# Editing a nanobody against enterobactin synthase component D

The target was enterobactin synthase component D from Pseudoduganella namucuonensis: MDDSLASNIADTIIDQHERQLLAGPWRFSQGLSLVFSAKESFFKAAFPLVKRYFDFDGVRMVDIDYAAKRFSLRVAEPLAPELPRGRILTGSFQYDEKSVFTVLAQRPSLS

The starting nanobody, numbered sequentially along its chain: DVQLQASGGGSVQAGGSLRLSCVASQNTSSIVLWGWYRQVPGSQRERVALIFSGMINYAGSVEGRFTISRDNAKNSIYLQMNNLKPEDSAVYYCRARDYYDYWGQGTQVTVSS

Modelled complex:
């Protein structure tokens, strides 16, 4: 996927602030794939706690540490008592030219 | 201009299975985001399953029960829906995205208890 096409469809996954975060050392498409994978990790972990539908805008990437291979997500709306607006969840990633893998550092049910 | 035709909906008892298909009218090599949404009257359209640049995302409520797949040779994606529940009843819409955002007309899925 080239950066032009990735940029064109990015609004499905990220907002303007997240887009600025991806101006780091990676190609935009690589960064977008990281955010997609990180939010998927959050969706899977949060589902047991959240009693309603929420989309990619329910959580926001707020930090990427490329050297440490870590990221931070902020809960963007009150999703559950355990997931109040503003809660920060951290995770780690692995990346090669073809794929990215992410995991959360701890379960949303724990602080 | 790409047109999407969704099919495979129907009525099924709880615990049953259905397979939805979405066929694009032309070659889909440029499509980067492709998948399924669903809508119950009076509610917003909800993401069910997406394929984005080879990665797959599912809504939590369908994880482990639904499987999305893509067949580029047939310009199609599919949604295999197993262990269906009454809350899965909705109109299912196919969506594809390249530089443009394409939506199919939808196919009704009705799951009775």
């Amino acid at each position: 996927m080239d950066d032009s096409l990735a940029s064109n469809i990015a609004d499905t996954i990220i907002d303007q602030h997240e887009r600025q975060l991806l101006a780091g050392p990676w190609r935009f498409s690589q960064g977008l794939s990281l955010v997609f994978s990180a939010k998927e990790s959050f969706f899977k972990a949060a589902f047991p706690l959240v009693k309603r539908y929420f989309d990619f805008d329910g959580v926001r990437m707020v930090d990427i540490d490329y050297a440490a291979k870590r990221f931070s997500l902020r809960v963007a709306e009150p999703l559950a008592p355990e997931l109040p607006r503003g809660r920060i969840l951290t995770g780690s990633f692995q990346y090669d030219e073809k794929s990215v893998f992410t995991v959360l550092a701890q379960r949303p049910s724990l602080s | 201009d790409v047109q999407l035709q969704a099919s495979g909906g129907g009525s099924v008892q709880a615990g049953g299975s259905l397979r939805l298909s979405c066929v694009a009218s032309q070659n889909t090599s440029s499509i980067v985001l492709w998948g399924w949404y669903r809508q119950v009257p009076g509610s917003q359209r909800e993401r069910v399953a997406l394929i984005f640049s080879g990665m797959i995302n599912y809504a939590g409520s369908v994880e482990g029960r639904f499987t999305i797949s893509r067949d580029n040779a047939k310009n199609s994606i599919y949604l295999q829906m197993n262990n269906l529940k009454p809350e899965d009843s909705a109109v299912y819409y196919c969506r594809a995205r390249d530089y443009y955002d394409y939506w199919g007309q939808g196919t009704q899925v009705t799951v009775s208890s």

All structures and all gains or losses in binding described here were computed, and none was checked by experiment.

## CDR3 and the target's N-terminal helix

The first candidate changed S to F at position 53 in CDR2 and R to Y at position 97 in CDR3. S53 had touched the target's M1. R97 had lain against target I9, hydrogen bonded to T12 and the N8 backbone, and formed a salt bridge with D11. Predicted binding was far weaker than for the starting design, which remained the reference. No reliable pose emerged to show whether either ring fitted.

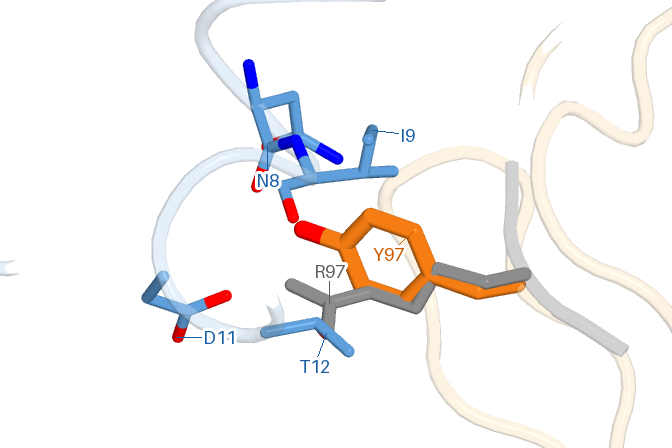
R to Y at position 97, overlaid on the reference pose, with the old side chain gray, the new one orange and target N8, I9, D11 and T12 blue. These views use one predicted model apiece and draw its polar contacts as dashes; a bond that most other predictions lack is treated as absent in the text.

Next came R to H at position 97 with Y to S at position 99, where the tyrosine had contacted target L5 and N8 and hydrogen bonded to S4. Predicted binding was greatly reduced, and the complex could not be modelled with confidence. Altering both CDR3 contacts at once may have left too little hold on this helix.

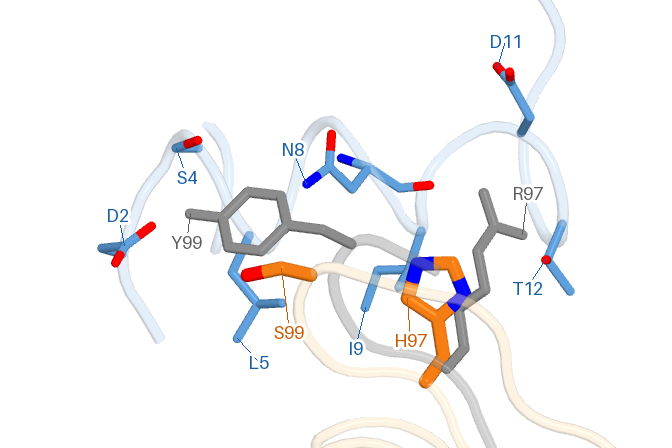
R to H at position 97 and Y to S at position 99, near target S4, L5, N8, D11 and T12.

R to H at position 97 was then paired with S to D at position 53, beside target M1. Predicted binding improved, and both edits entered the reference. D53 still touched M1, H97 rested on target N8 and I9, and the binder's R95 gained a hydrogen bond to T12, perhaps replacing the one from R97. The D11 salt bridge was apparently dispensable here, though neither edit could be credited alone.

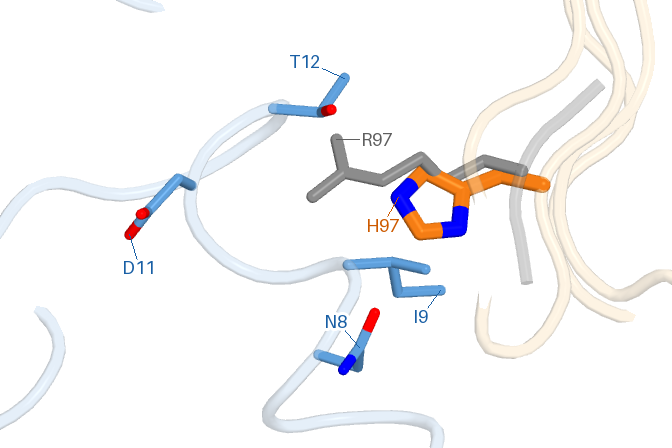
R to H at position 97, with target N8, I9, D11 and T12.

## CDR2 and CDR1 around the target's I9 and F36

Another candidate changed F to Y at position 52 and Y to F at position 58. F52 had nestled among target M1, I9, I13, L32 and F36, while Y58 had only grazed E40. The pair was predicted to impair binding severely and gave no dependable pose. Burying a hydroxyl among the nonpolar neighbors of position 52 was a plausible cause.

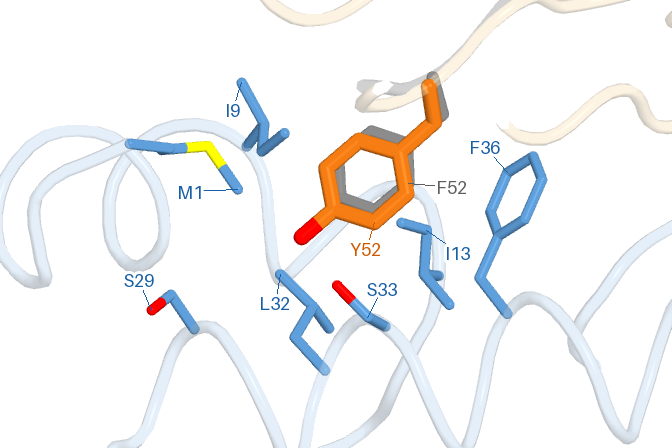
F to Y at position 52, among target I9, I13, L32 and F36.

F to I at position 52 altered the same contact on its own. Predicted binding fell sharply, with no trustworthy pose. Hydrophobicity alone seemed insufficient, possibly because short, branched isoleucine could not fill the ring's space.

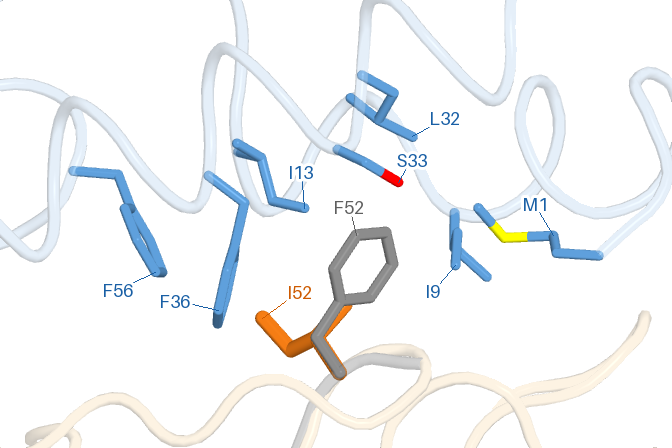
F to I at position 52, overlaid on the reference pose near target I9, I13, L32 and F36.

In CDR1, L to H at position 33 replaced a leucine resting against target T12. This was expected to reduce affinity greatly. The nanobody could not be placed reliably, but a polar ring may have been a poor substitute for leucine's nonpolar packing.

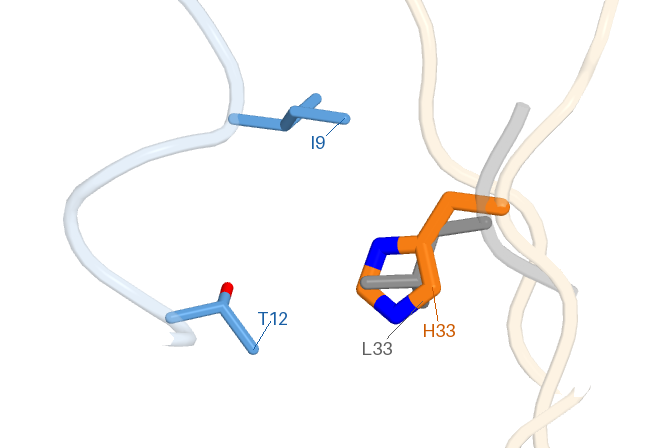
L to H at position 33, overlaid on the reference pose beside target I9 and T12.

V to F at position 32 came with N to I at position 57. V32 had touched target M1, L5 and I9, while N57 had contacted F36, F43 and F56 and hydrogen bonded to E40. Predicted binding was much weaker. F32 lost the I9 contact, and I57 kept its neighbors but could not hydrogen bond to E40. Either loss might have mattered.

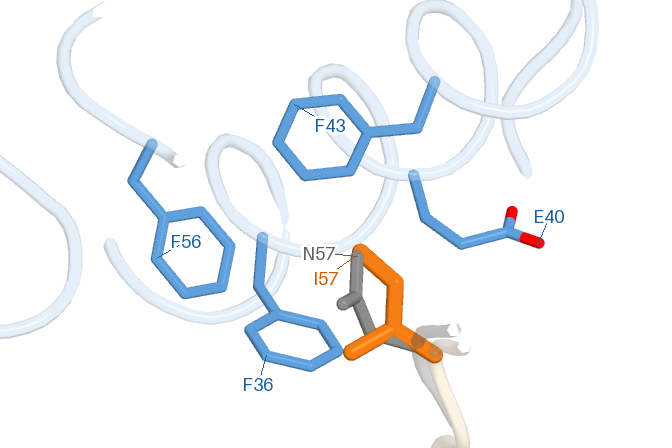
N to I at position 57, with target F36, E40, F43 and F56.

## The surface around the target's E40 and F56

L to R at position 50 replaced a CDR2 leucine that had leaned on target F56. Predicted binding was reduced. R50 formed a salt bridge with target E40, but the pose shifted, separating binder L33 from target T12 and binder E46 from target Y53, and breaking R47's backbone hydrogen bond to that tyrosine. The new contacts apparently did not repay these losses.

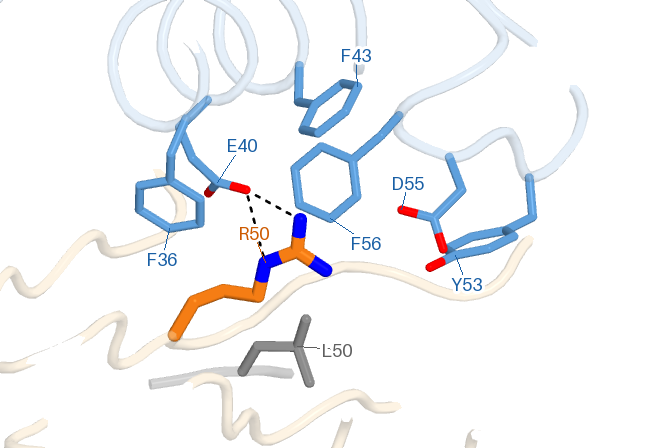
L to R at position 50, with target E40, Y53 and F56.

The next candidate combined D to S at position 53, beside target M1, with M to T at position 55, where methionine had lain against target S33 and F36. It was predicted to impair binding greatly. The serine left M1, T55 met target F36 and S37, and binder N57 lost its hydrogen bond to E40. The shorter side chains may have seated CDR2 less well.

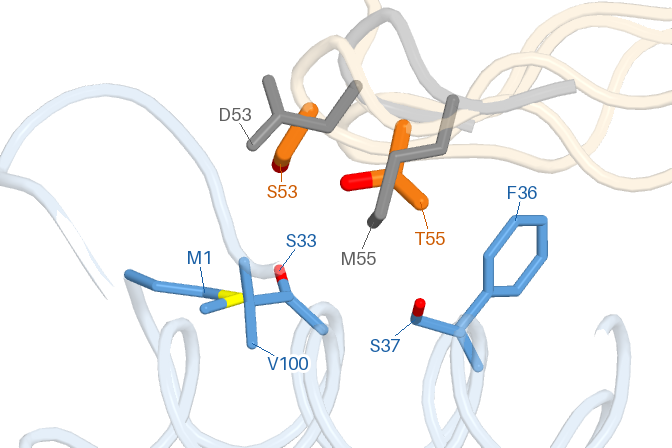
M to T at position 55 and D to S at position 53, near target M1, S33, F36 and S37.

L to N at position 33 was tried with I to F at position 56. The leucine had contacted target T12, and the isoleucine had just brushed F36 and E40. Predicted binding dropped steeply, without a credible pose. Polarity at position 33 was again a suspect, although the added ring could have contributed.

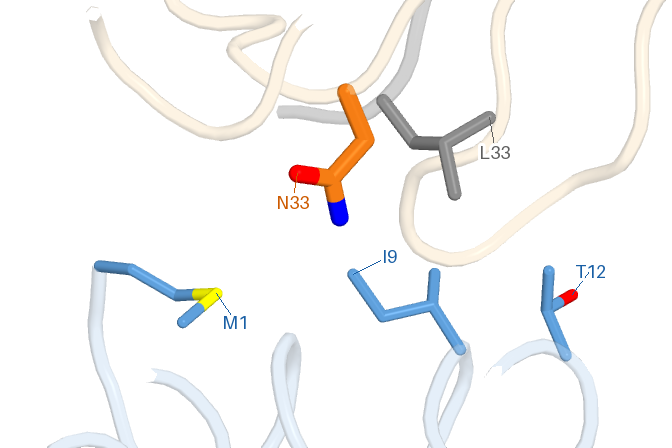
L to N at position 33, overlaid on the reference pose near target M1, I9 and T12.

N to T at position 57 replaced the asparagine that had hydrogen bonded to target E40 amid F36, F43 and F56. Predicted binding was stronger, and this became the reference. T57 kept the hydrogen bond and the F36 contact, while framework R47 settled against target D55 and let go of F43 and F54. A compact hydrogen bond donor seemed to suit the site, even with less packing.

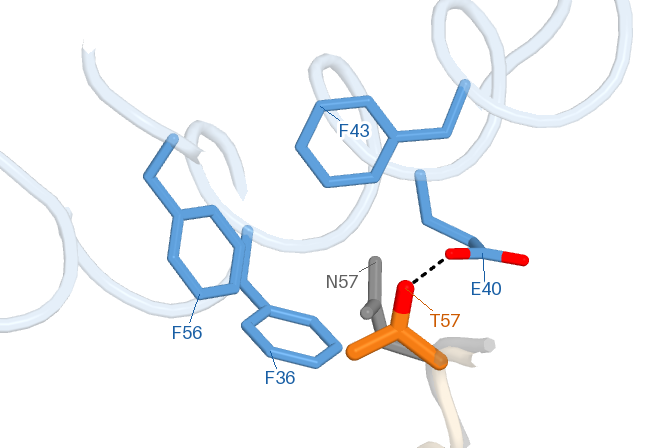
N to T at position 57, with target F36, E40, F43 and F56.

## CDR2 and CDR3 across the target's helices

I to V at position 56 accompanied Y to F at position 99. I56 had skimmed target F36 and E40, and Y99 had touched S4 and L5. The pair was expected to reduce affinity. V56 stayed peripheral, F99 contacted L5 and N8, and framework E63 lost a salt bridge to target K44. The missing tyrosine hydroxyl may have mattered, but the edits were not separated.

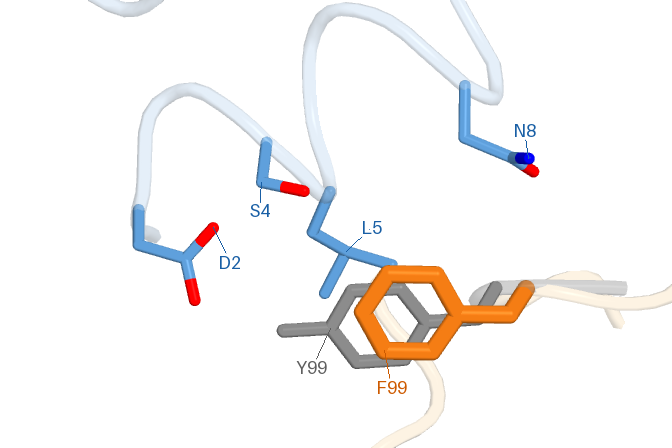
Y to F at position 99, with target S4, L5 and N8.

L to F at position 50 came with A to E at position 59. L50 had touched target F56, whereas A59 had no lasting partner. Predicted binding was weaker. F50 added target T12 and F36 to its neighbors and E59 reached Y53, so the contacts did not readily explain the decline.

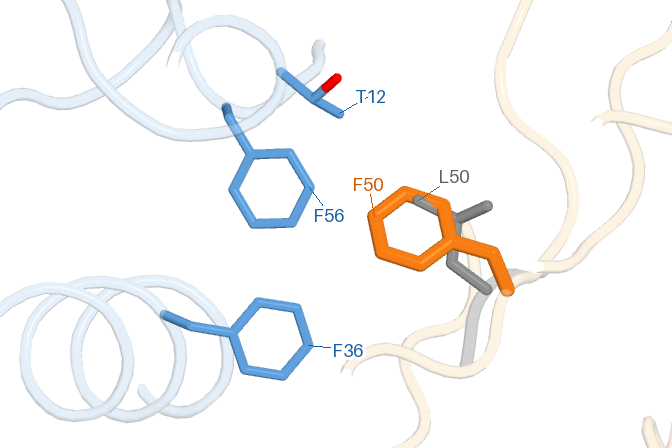
L to F at position 50, with target T12, F36 and F56.

L to K at position 50 and D to G at position 53 altered the residues touching target F56 and M1, respectively. Predicted binding was greatly reduced, and the pose was uncertain. A charge at a nonpolar contact, or a loop loosened by glycine, could have been responsible.

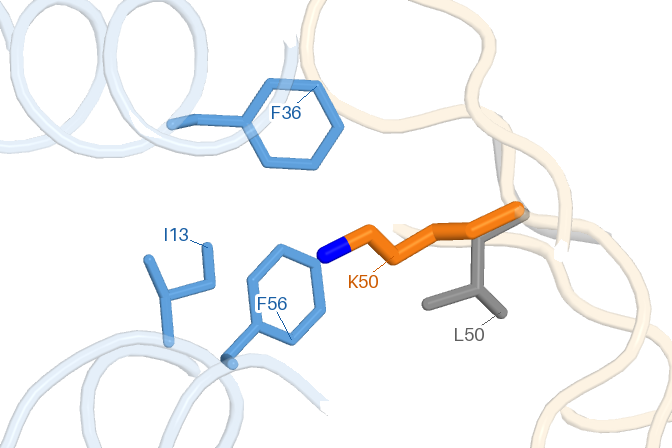
L to K at position 50, overlaid on the reference pose near target I13, F36 and F56.

T to V at position 57 replaced the threonine that had touched target F36 and hydrogen bonded to E40. The edit was predicted to impair binding. V57 contacted F36, E40 and F43 but made no hydrogen bond. Because valine resembles threonine with a methyl in place of the hydroxyl, this was the clearest evidence that the bond to E40 helped.

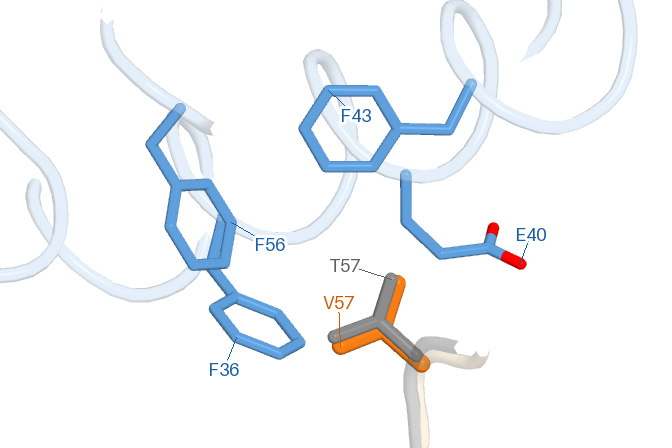
T to V at position 57, with target F36, E40, F43 and F56.

## The loops near the target's I9 and T12

T to S at position 28 was combined with F to M at position 52. T28, in CDR1, had made no consistent contact, while F52 had touched target M1, I9, I13, L32 and F36. The candidate was expected to enhance affinity and became the reference. M52 kept all those partners except M1, binder L33 gained target I9, and T57 gained target F56. Flexible methionine may have let its neighbors settle closer. S28 still had no steady partner, though an indirect contribution remained possible.

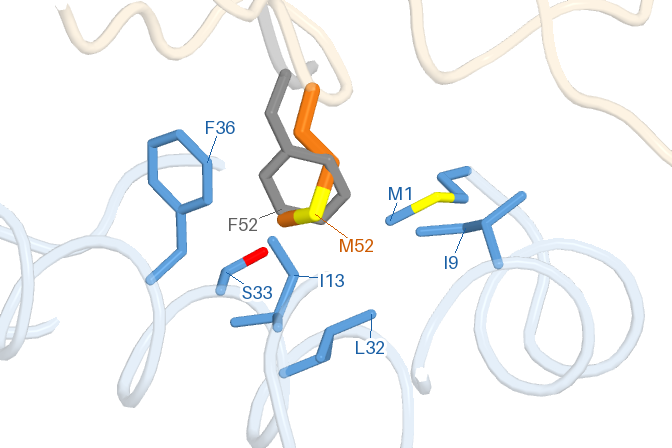
F to M at position 52, among target M1, I9, I13, L32 and F36.

H to N at position 97 exchanged the ring lying on target I9 for an amide. Predicted binding was far weaker. N97 still touched I9, so the contacts left the loss unexplained.

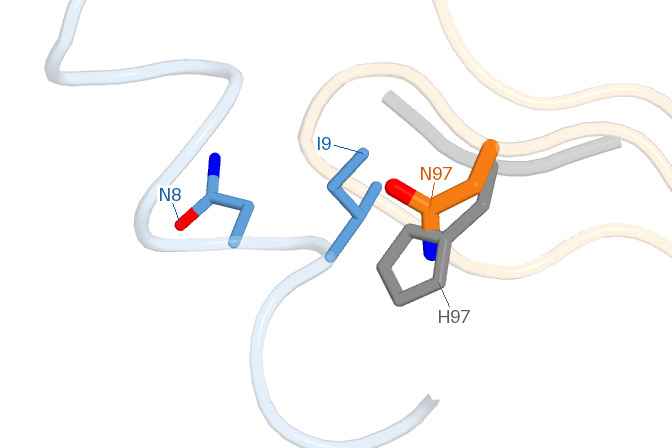
H to N at position 97, beside target N8 and I9.

L to S at position 33 replaced a leucine that now touched both target I9 and T12. Predicted binding fell heavily, and no reliable pose was found. As with histidine and asparagine, a polar residue probably could not reproduce leucine's packing.

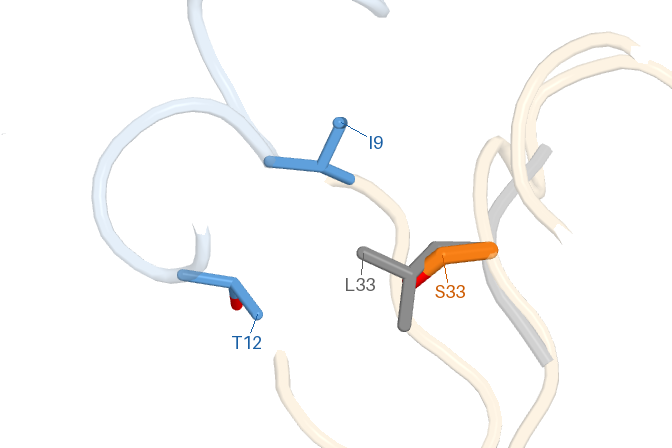
L to S at position 33, overlaid on the reference pose beside target I9 and T12.

R to L at position 95 was paired with Y to S at position 99. R95 had hydrogen bonded to target T12, and Y99 had rested on L5 and N8. These edits were predicted to impair binding severely. There was no convincing pose, plausibly because CDR3 had lost both a hydrogen bond donor and an aromatic contact.

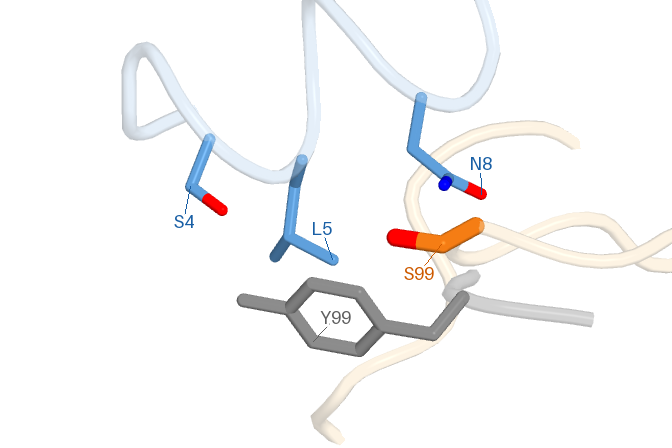
Y to S at position 99, overlaid on the reference pose near target S4, L5 and N8.

## The whole interface

The best design carried T to S at position 28, F to M at position 52, S to D at position 53, N to T at position 57 and R to H at position 97. Its interface was modelled with confidence, and its predicted binding was far stronger than that of the starting nanobody.

Its sequence: DVQLQASGGGSVQAGGSLRLSCVASQNSSSIVLWGWYRQVPGSQRERVALIMDGMITYAGSVEGRFTISRDNAKNSIYLQMNNLKPEDSAVYYCRAHDYYDYWGQGTQVTVSS

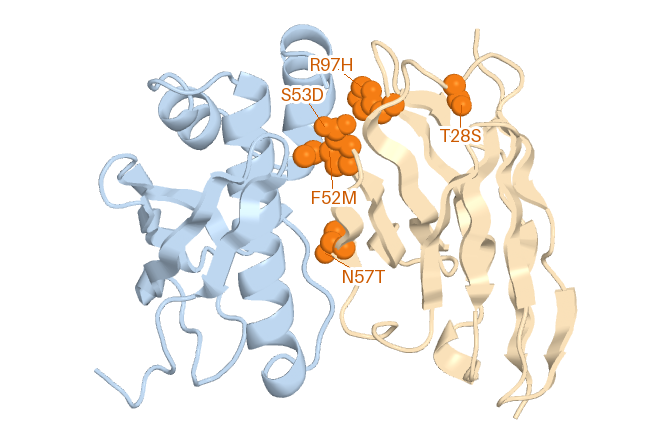
The final complex, with the target pale blue, the binder pale orange and side chains that differ from the start as orange spheres.

The predictions favored well-fitted nonpolar side chains at the center: binder M52 against target I9, I13, L32 and F36, L33 against I9 and T12, and L50 against F56. Binder V32 and M55 extended this packing, though neither was edited alone. At position 57 they favored a small hydrogen bond donor for target E40, with threonine ahead of asparagine and valine.

Near the target's N-terminus, the preferred combination placed binder D53 on M1, H97 on I9 and Y99 on L5 and N8, with R95 hydrogen bonded to T12. The unedited framework also took part, with E46 and R47 on target Y53 and salt bridges from R47 to target D55 and from E63 to target K44.

The predictions argued against polar residues at position 33, isoleucine at 52, asparagine at 97 and loss of the donor at 57. Candidates with a positive charge or a ring at 50, tyrosine at 52 or a replacement for Y99 also fared worse, although most carried a second edit. Overall, side chains that matched the local shape and polarity were favored over those that simply added contacts.